The residue that gives this site its character is a serine at the start of a helix, with a threonine right behind it: two small hydroxyl side chains, and exposed backbone, beside a largely greasy surface. The target is an anti-sigma factor antagonist from a Pseudonocardiales bacterium, one of a family of bacterial proteins that free sigma factors by binding the anti-sigma factors that hold them. The binder is a nanobody. Both the structures and the outcomes described here are computed, and none of it has been tested at the bench.

Target sequence: MVAEGAPGLPIHPGSSAEPLNYVDNGLLSVDVHQMAQGVLAIYIAGELDMLTGPPLQDRLEELLATRPGRVIIDLSGVSFMGSTGLSVLICARQNAIATGTTLQLSGTSGRAVTVPLEVTGLNQLFEILPTPPTIGCEHR

Starting nanobody: EVQLQASGGGLVQAGGSLRLSCAASRSIDSMPHRGWYRQAPGKQRELVASISMDGITIYPDSVKGRFAISRDNAENTVYLQMNSLKPEDTAVYYCNTFEDGGDVFWGQGTQVTVSS

Predicted starting complex, target first:
Amino acid sequence: MVAEGAPGLPIHPGSSAEPLNYVDNGLLSVDVHQMAQGVLAIYIAGELDMLTGPPLQDRLEELLATRPGRVIIDLSGVSFMGSTGLSVLICARQNAIATGTTLQLSGTSGRAVTVPLEVTGLNQLFEILPTPPTIGCEHR
Amino acid sequence: EVQLQASGGGLVQAGGSLRLSCAASRSIDSMPHRGWYRQAPGKQRELVASISMDGITIYPDSVKGRFAISRDNAENTVYLQMNSLKPEDTAVYYCNTFEDGGDVFWGQGTQVTVSS
Repeated sequence: MVAEGAPGLPIHPGSSAEPLNYVDNGLLSVDVHQMAQGVLAIYIAGELDMLTGPPLQDRLEELLATRPGRVIIDLSGVSFMGSTGLSVLICARQNAIATGTTLQLSGTSGRAVTVPLEVTGLNQLFEILPTPPTIGCEHR
Repeated sequence: EVQLQASGGGLVQAGGSLRLSCAASRSIDSMPHRGWYRQAPGKQRELVASISMDGITIYPDSVKGRFAISRDNAENTVYLQMNSLKPEDTAVYYCNTFEDGGDVFWGQGTQVTVSS
């Protein structure tokens, strides 16, 4: 009962990232784009829970270890975020401080992201962009 | 349902210290996010301290270095140690718990008054 095939491949938003492994639930995709020298945009889609959180945290740690000047995490594709997802963002914030990286969030207007950030007050501690970063004029 | 009870508020002179406690009515073994917040008259509720499921603590600049959040999972309790208190710290202080399943629970407030 556990190994229902995930729907086929997730819709690929671009070409610069490897998606996370498929799991029985909590499928999450991570798409990384270099917007400019030293500027990364990371698009996250799916559910942020105890199954998907740890690999996402590892991925974000890898990216931050390259010491980019600026990272934008776009959450517009996030459909659920519990306390594990908040921990991933908090850890990313602390890692960004340690690497001298400016960390920003975008795509936080959906209820799945707005509610957790507002009820915890963490929206006050992140710099939130009003619009997602512009990637090339693909697929729109 | 989780009931949260905050306590430890009171009147204190500027430069003094207080320790707030927030006990949960039952075990919360899922290691949820816990937070302390405050609301002064006429102002919006603001985050004062948070501790993640992994134990990472975060503070806004206004209290960093003066306040410390900690937790005791065996007692289902979080604490807020407040040092070097200032009159602008006067507010009603609240605690909450945000769980992995998306549920949030709030405690009733405890008044902190800092006189000059």

Residues are numbered sequentially along each chain as shown. The serine and threonine are the target's S83 and T84. Nearby lie the nonpolar side chains of L86, I90, L122 and L125, with P116, V119 and T120 alongside, and Q57, M50 and D49 at the more polar margin. In the starting model, F98 in the nanobody's CDR3 sits against G82, S83, L86, P116, V119 and T120, while its neighbors E99 and D100 hydrogen-bond to S83 and T84. CDR2 covers the helix carrying S87, I90 and Q94. Each step below is compared with the working design, the best one so far.

The first step is a single substitution in CDR2, Y59F. Y59 lies at the edge of the interface, only brushing the target's L125. Under Y59F, the interface is predicted to become far weaker, so the starting design stays. The model no longer settles on a trustworthy placement for F59. The change removes just a hydroxyl, and such a marginal contact does not explain so large a loss.

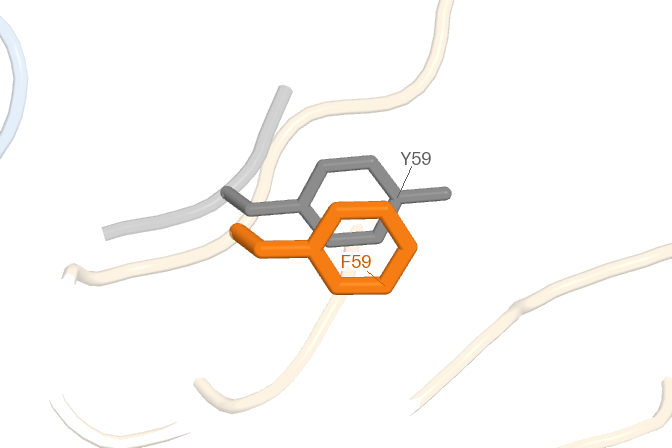
Close-up of Y59F, with the old side chain in gray and the new one in orange; no target residue is close enough to be drawn. Each close-up shows one of several predicted models, with close polar atoms joined by dashes; a bond that most other predictions lack is treated as absent in the text.

The next step pairs two CDR2 substitutions, D54E and I56L. D54 lightly touches the target's Q57 and S87, while I56 rests on I90, C91 and Q94. Against the target, the D54E, I56L variant is predicted to perform far worse than the working design, and it is dropped. Neither new side chain has a reliably modelled position. Both substitutions preserve the general chemistry, one acid for another and one aliphatic for another, so the contacts leave the result unexplained, and the pair cannot show which change matters.

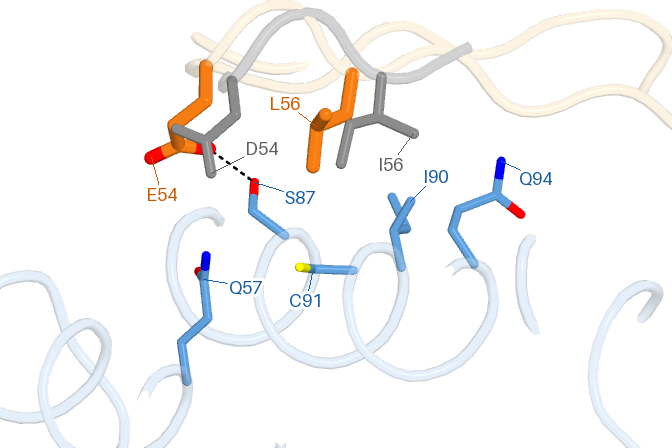
Close-up of D54E and I56L, with the target's Q57, S87, I90, C91 and Q94.

D54H and D100S come together in the following step. D54 again has only its light touch on Q57 and S87. D100, in CDR3, does much more: its backbone hydrogen-bonds to S83, and its side chain hydrogen-bonds to T84, including T84's backbone. When D54H and D100S are introduced into the working design, binding is predicted to weaken greatly, and the design is unchanged. No dependable pose emerges for either new residue. Serine is shorter than aspartate and uncharged, so it may be unable to replace those side-chain bonds, though D54H could equally be at fault.

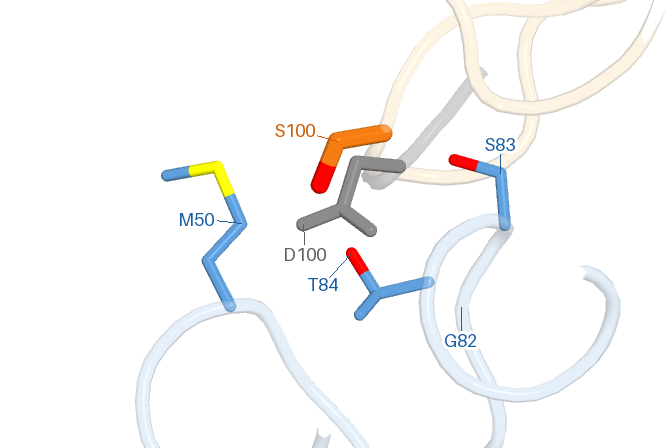
Close-up of D100S, with the target's M50, G82, S83 and T84.

Attention moves to CDR1 with H33F. H33 packs on the target's T120. H33F probably impairs binding badly, according to the model, and is not kept. F33 does find contacts, with I90 and L122 as well as T120, so the contact list alone would not have foretold this. The bulk of the aromatic ring may be poorly accommodated, but that is a guess.

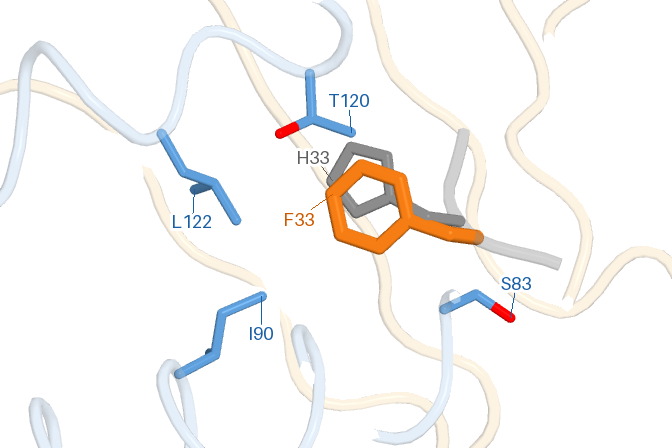
Close-up of H33F, with the target's S83, I90, T120 and L122.

The same residue, H33 with its contact to T120, is changed again, this time by H33L. Under H33L, the interface is predicted to become stronger, and the substitution is carried forward. L33 packs on L86 and I90 as well as T120. Elsewhere, the backbone of the binder's M31 gains a hydrogen bond to S83, while the side chain of N96 loses one to the backbone of V119. Leucine is nonpolar, like L86 and I90, and smaller than phenylalanine, which may be why it suits this spot when F33 does not.

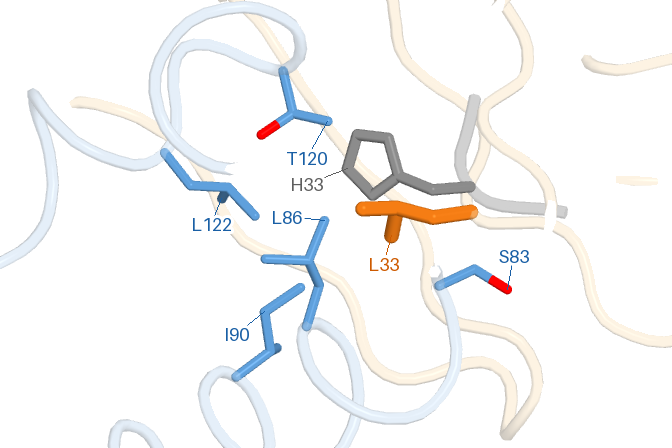
Close-up of H33L, with the target's S83, L86, I90, T120 and L122.

Three adjacent CDR2 residues change in the next step: T57V, I58S and Y59S. In the working design T57 just reaches Q94 and Y59 just reaches L125, but I58 packs on I90, R93, L122 and L125. Against the target, this triple variant is predicted to perform far worse than the working design, which therefore stands. V57 has no steady contact, S59 still only grazes L125, and S58 keeps only faint touches on I90, R93 and L125. Hydrogen bonds to S83 also shift, with the backbones of L33 and F98 gaining them and that of D100 losing its own. Putting a small polar serine where isoleucine met nonpolar side chains is a plausible cause, though the three changes are not separated.

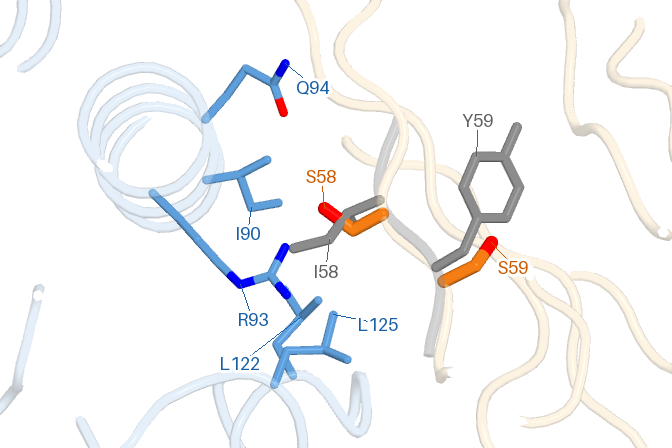
Close-up of I58S and Y59S, with the target's I90, R93, Q94, L122 and L125.

D54L and Y59S follow as a pair. D54 now lies lightly against Q57 alone, and Y59 against L125. When D54L and Y59S are introduced into the working design, binding is predicted to weaken greatly, and both are discarded. The model cannot place either residue with confidence. Leucine gives up the charge and polarity that suit Q57, which may contribute, but Y59S is an equally open suspect.

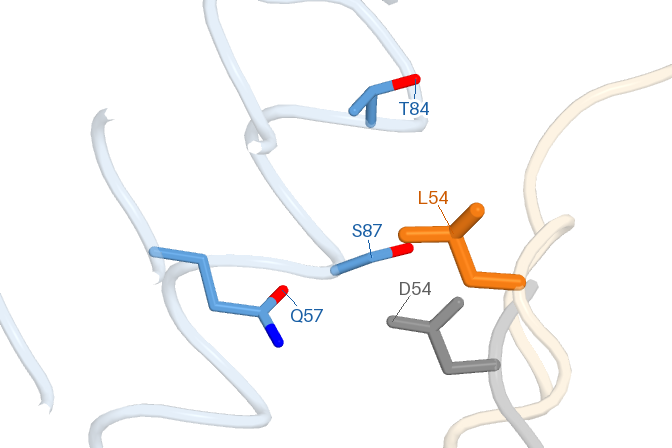
Close-up of D54L, with the target's Q57, T84 and S87.

Next come Y59P in CDR2 and F98R in CDR3. Y59 has its slight contact with L125, whereas F98 packs on G82, S83, L86, P116 and T120. Together, Y59P and F98R probably impair binding severely, by the model's estimate, and the working design is retained. Neither residue ends up in a believable position. A positively charged arginine is a poor match for a surface that includes L86 and P116, which may be part of the trouble, although Y59P is not excluded.

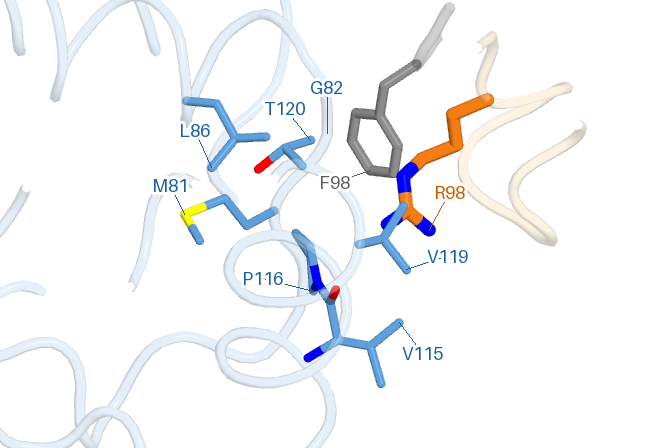
Close-up of F98R, laid onto the earlier design's pose, with the target's M81, G82, L86, V115, P116, V119 and T120.

I58L and F98W are tried together. I58 packs on I90, R93, L122 and L125, and F98 on G82, S83, L86, P116 and T120. Under I58L and F98W, the interface is predicted to become far weaker, so neither is adopted. Again the model offers no convincing pose. Both replacements remain hydrophobic, so loss of greasiness is not the answer; tryptophan's greater size may be, but the pair does not isolate it.

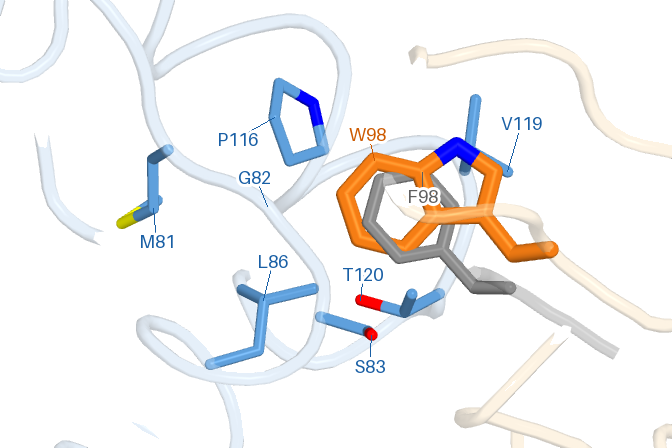
Close-up of F98W, with the target's M81, G82, S83, L86, P116, V119 and T120.

The next step combines M31D and P32A in CDR1 with G101D in CDR3. The backbone of M31 hydrogen-bonds to S83, P32 sits at the fringe of S83, and G101 at the fringe of F80. Against the target, the M31D, P32A, G101D variant is predicted to perform better than the working design and replaces it. The three altered positions keep the contacts they had. The gains lie nearby: the side chain of D54 now hydrogen-bonds to Q57, and D100 packs on D49 while its side chain hydrogen-bonds to the backbone of S83. These may account for the improvement, but no single substitution can claim it.

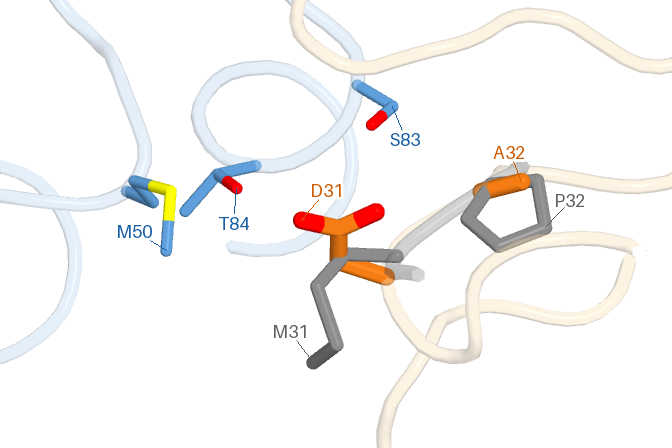
Close-up of M31D and P32A, with the target's M50, S83 and T84.

I56L returns, now alone. I56 packs on I90 and Q94 in the current model. When I56L is introduced into the working design, binding is predicted to be essentially unchanged, and I56 is kept. L56 packs on I90, C91 and Q94, while D54 loses its hydrogen bond to Q57. The two side chains are alike in size and nonpolarity, which probably explains the tie. It also casts more suspicion on D54E in the earlier pair, though the surrounding design has since changed.

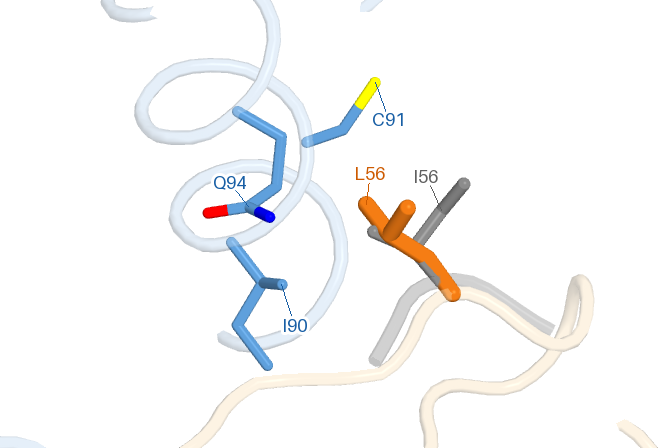
Close-up of I56L, with the target's I90, C91 and Q94.

L33I, F98D and G102R are then introduced together. L33 packs on L86, I90 and T120; F98 on G82, S83, L86, P116 and T120; G102 barely meets F80. The combination probably impairs binding, with a large predicted loss, and goes no further. None of the three has a pose worth trusting. Setting a charged aspartate against L86 and P116 is a likely contributor, but the others share the uncertainty.

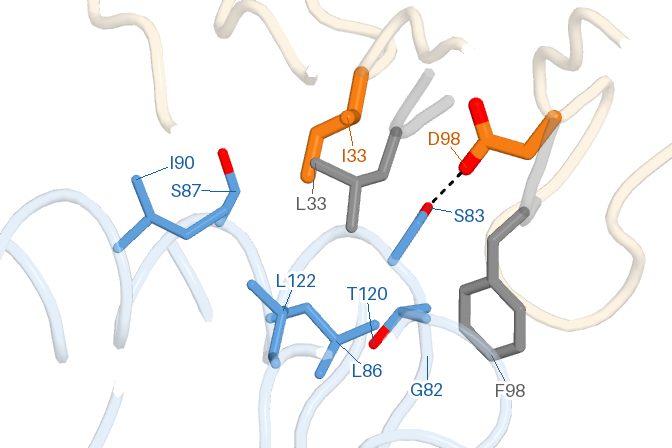
Close-up of L33I and F98D, with the target's G82, S83, L86, S87, I90, T120 and L122.

D101N tests the CDR3 residue that skims F80. Under D101N, the interface is predicted to become neither stronger nor weaker, and D101 remains. N101 makes the same faint contact. Removing the negative charge appears to matter little here.

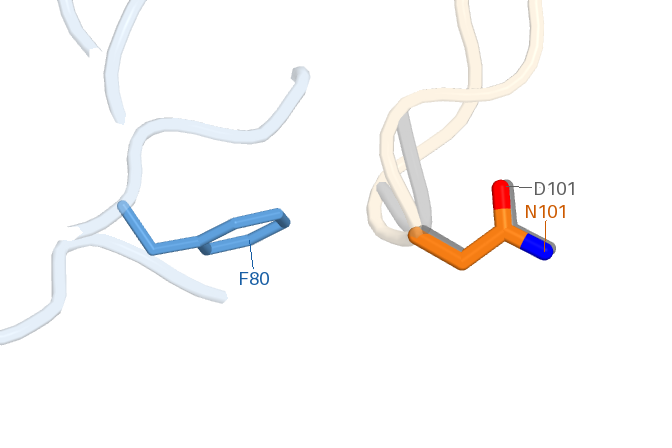
Close-up of D101N, with the target's F80.

D31E in CDR1 and E99T in CDR3 make up the next step. Both old residues hold S83 through their backbones, in E99's case backbone to backbone. Against the target, the D31E, E99T variant is predicted to perform better than the working design, and both substitutions are carried forward. The two hydrogen bonds persist, E31 also packs on M50, and I56 loses its contact with Q94. Glutamate's extra length may help it reach M50, but the benefit cannot be assigned to either change alone.

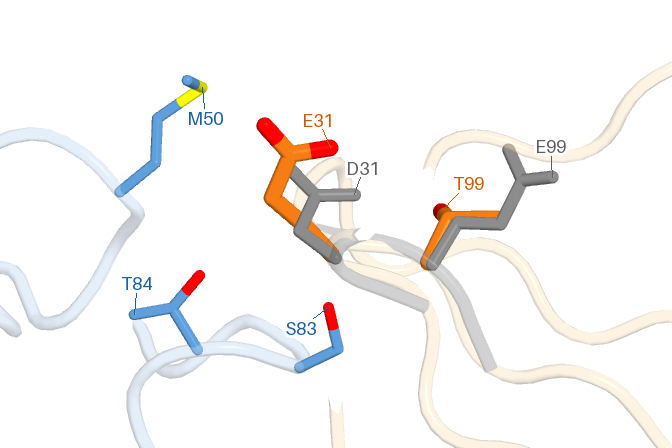
Close-up of D31E and E99T, with the target's M50, S83 and T84.

D101S revisits the position beside F80, where D101 has only a glancing contact. When D101S is introduced into the working design, binding is predicted to be left essentially unchanged, and D101 stays. S101 touches F80 just as lightly, consistent with a position that makes few demands on its side chain.

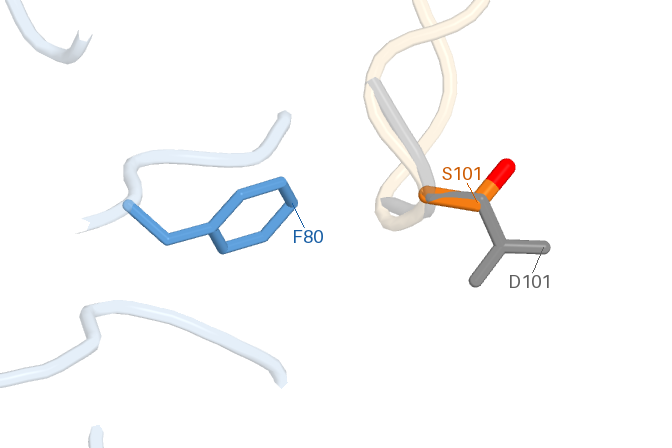
Close-up of D101S, with the target's F80.

The overall best is therefore the design reached with D31E and E99T. It differs from the start by M31E, P32A, H33L, E99T and G101D, and is predicted to bind far better.

Final nanobody: EVQLQASGGGLVQAGGSLRLSCAASRSIDSEALRGWYRQAPGKQRELVASISMDGITIYPDSVKGRFAISRDNAENTVYLQMNSLKPEDTAVYYCNTFTDDGDVFWGQGTQVTVSS

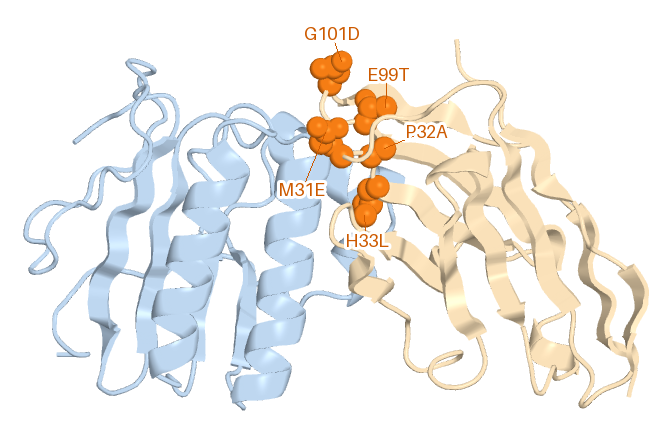
The whole final complex, with the target in pale blue, the binder in pale orange and the side chains that differ from the start as orange spheres.

For this target, the predictions favor a greasy center with polar anchors around it. Position 33 wants a mid-sized aliphatic side chain against L86, I90 and T120; leucine is favored over both histidine and phenylalanine. Position 98 is best left as phenylalanine: arginine, tryptophan and aspartate all appear in failed designs, though always with other changes. Isoleucine at 58 likewise looks worth keeping for I90, L122 and L125, while 56 accepts either isoleucine or leucine.

Around S83 and T84, aspartate at 100 is the main anchor, using both backbone and side chain, and its one replacement, by serine, fails in company with D54H. Positions 31 and 99 hold S83 through their backbones, so their side chains can vary more; glutamate and threonine are the favored pair. Aspartate at 54 suits Q57, and every design that replaces it does badly, never in isolation. Y59 deserves caution, since even the loss of its hydroxyl is predicted to be costly for reasons the contacts do not reveal. Position 101 is permissive, with aspartate, asparagine and serine predicted to be equivalent. Above all, avoid placing charge or small polar groups where the binder meets the nonpolar surface, and do not assume that a bulkier side chain will fit there better.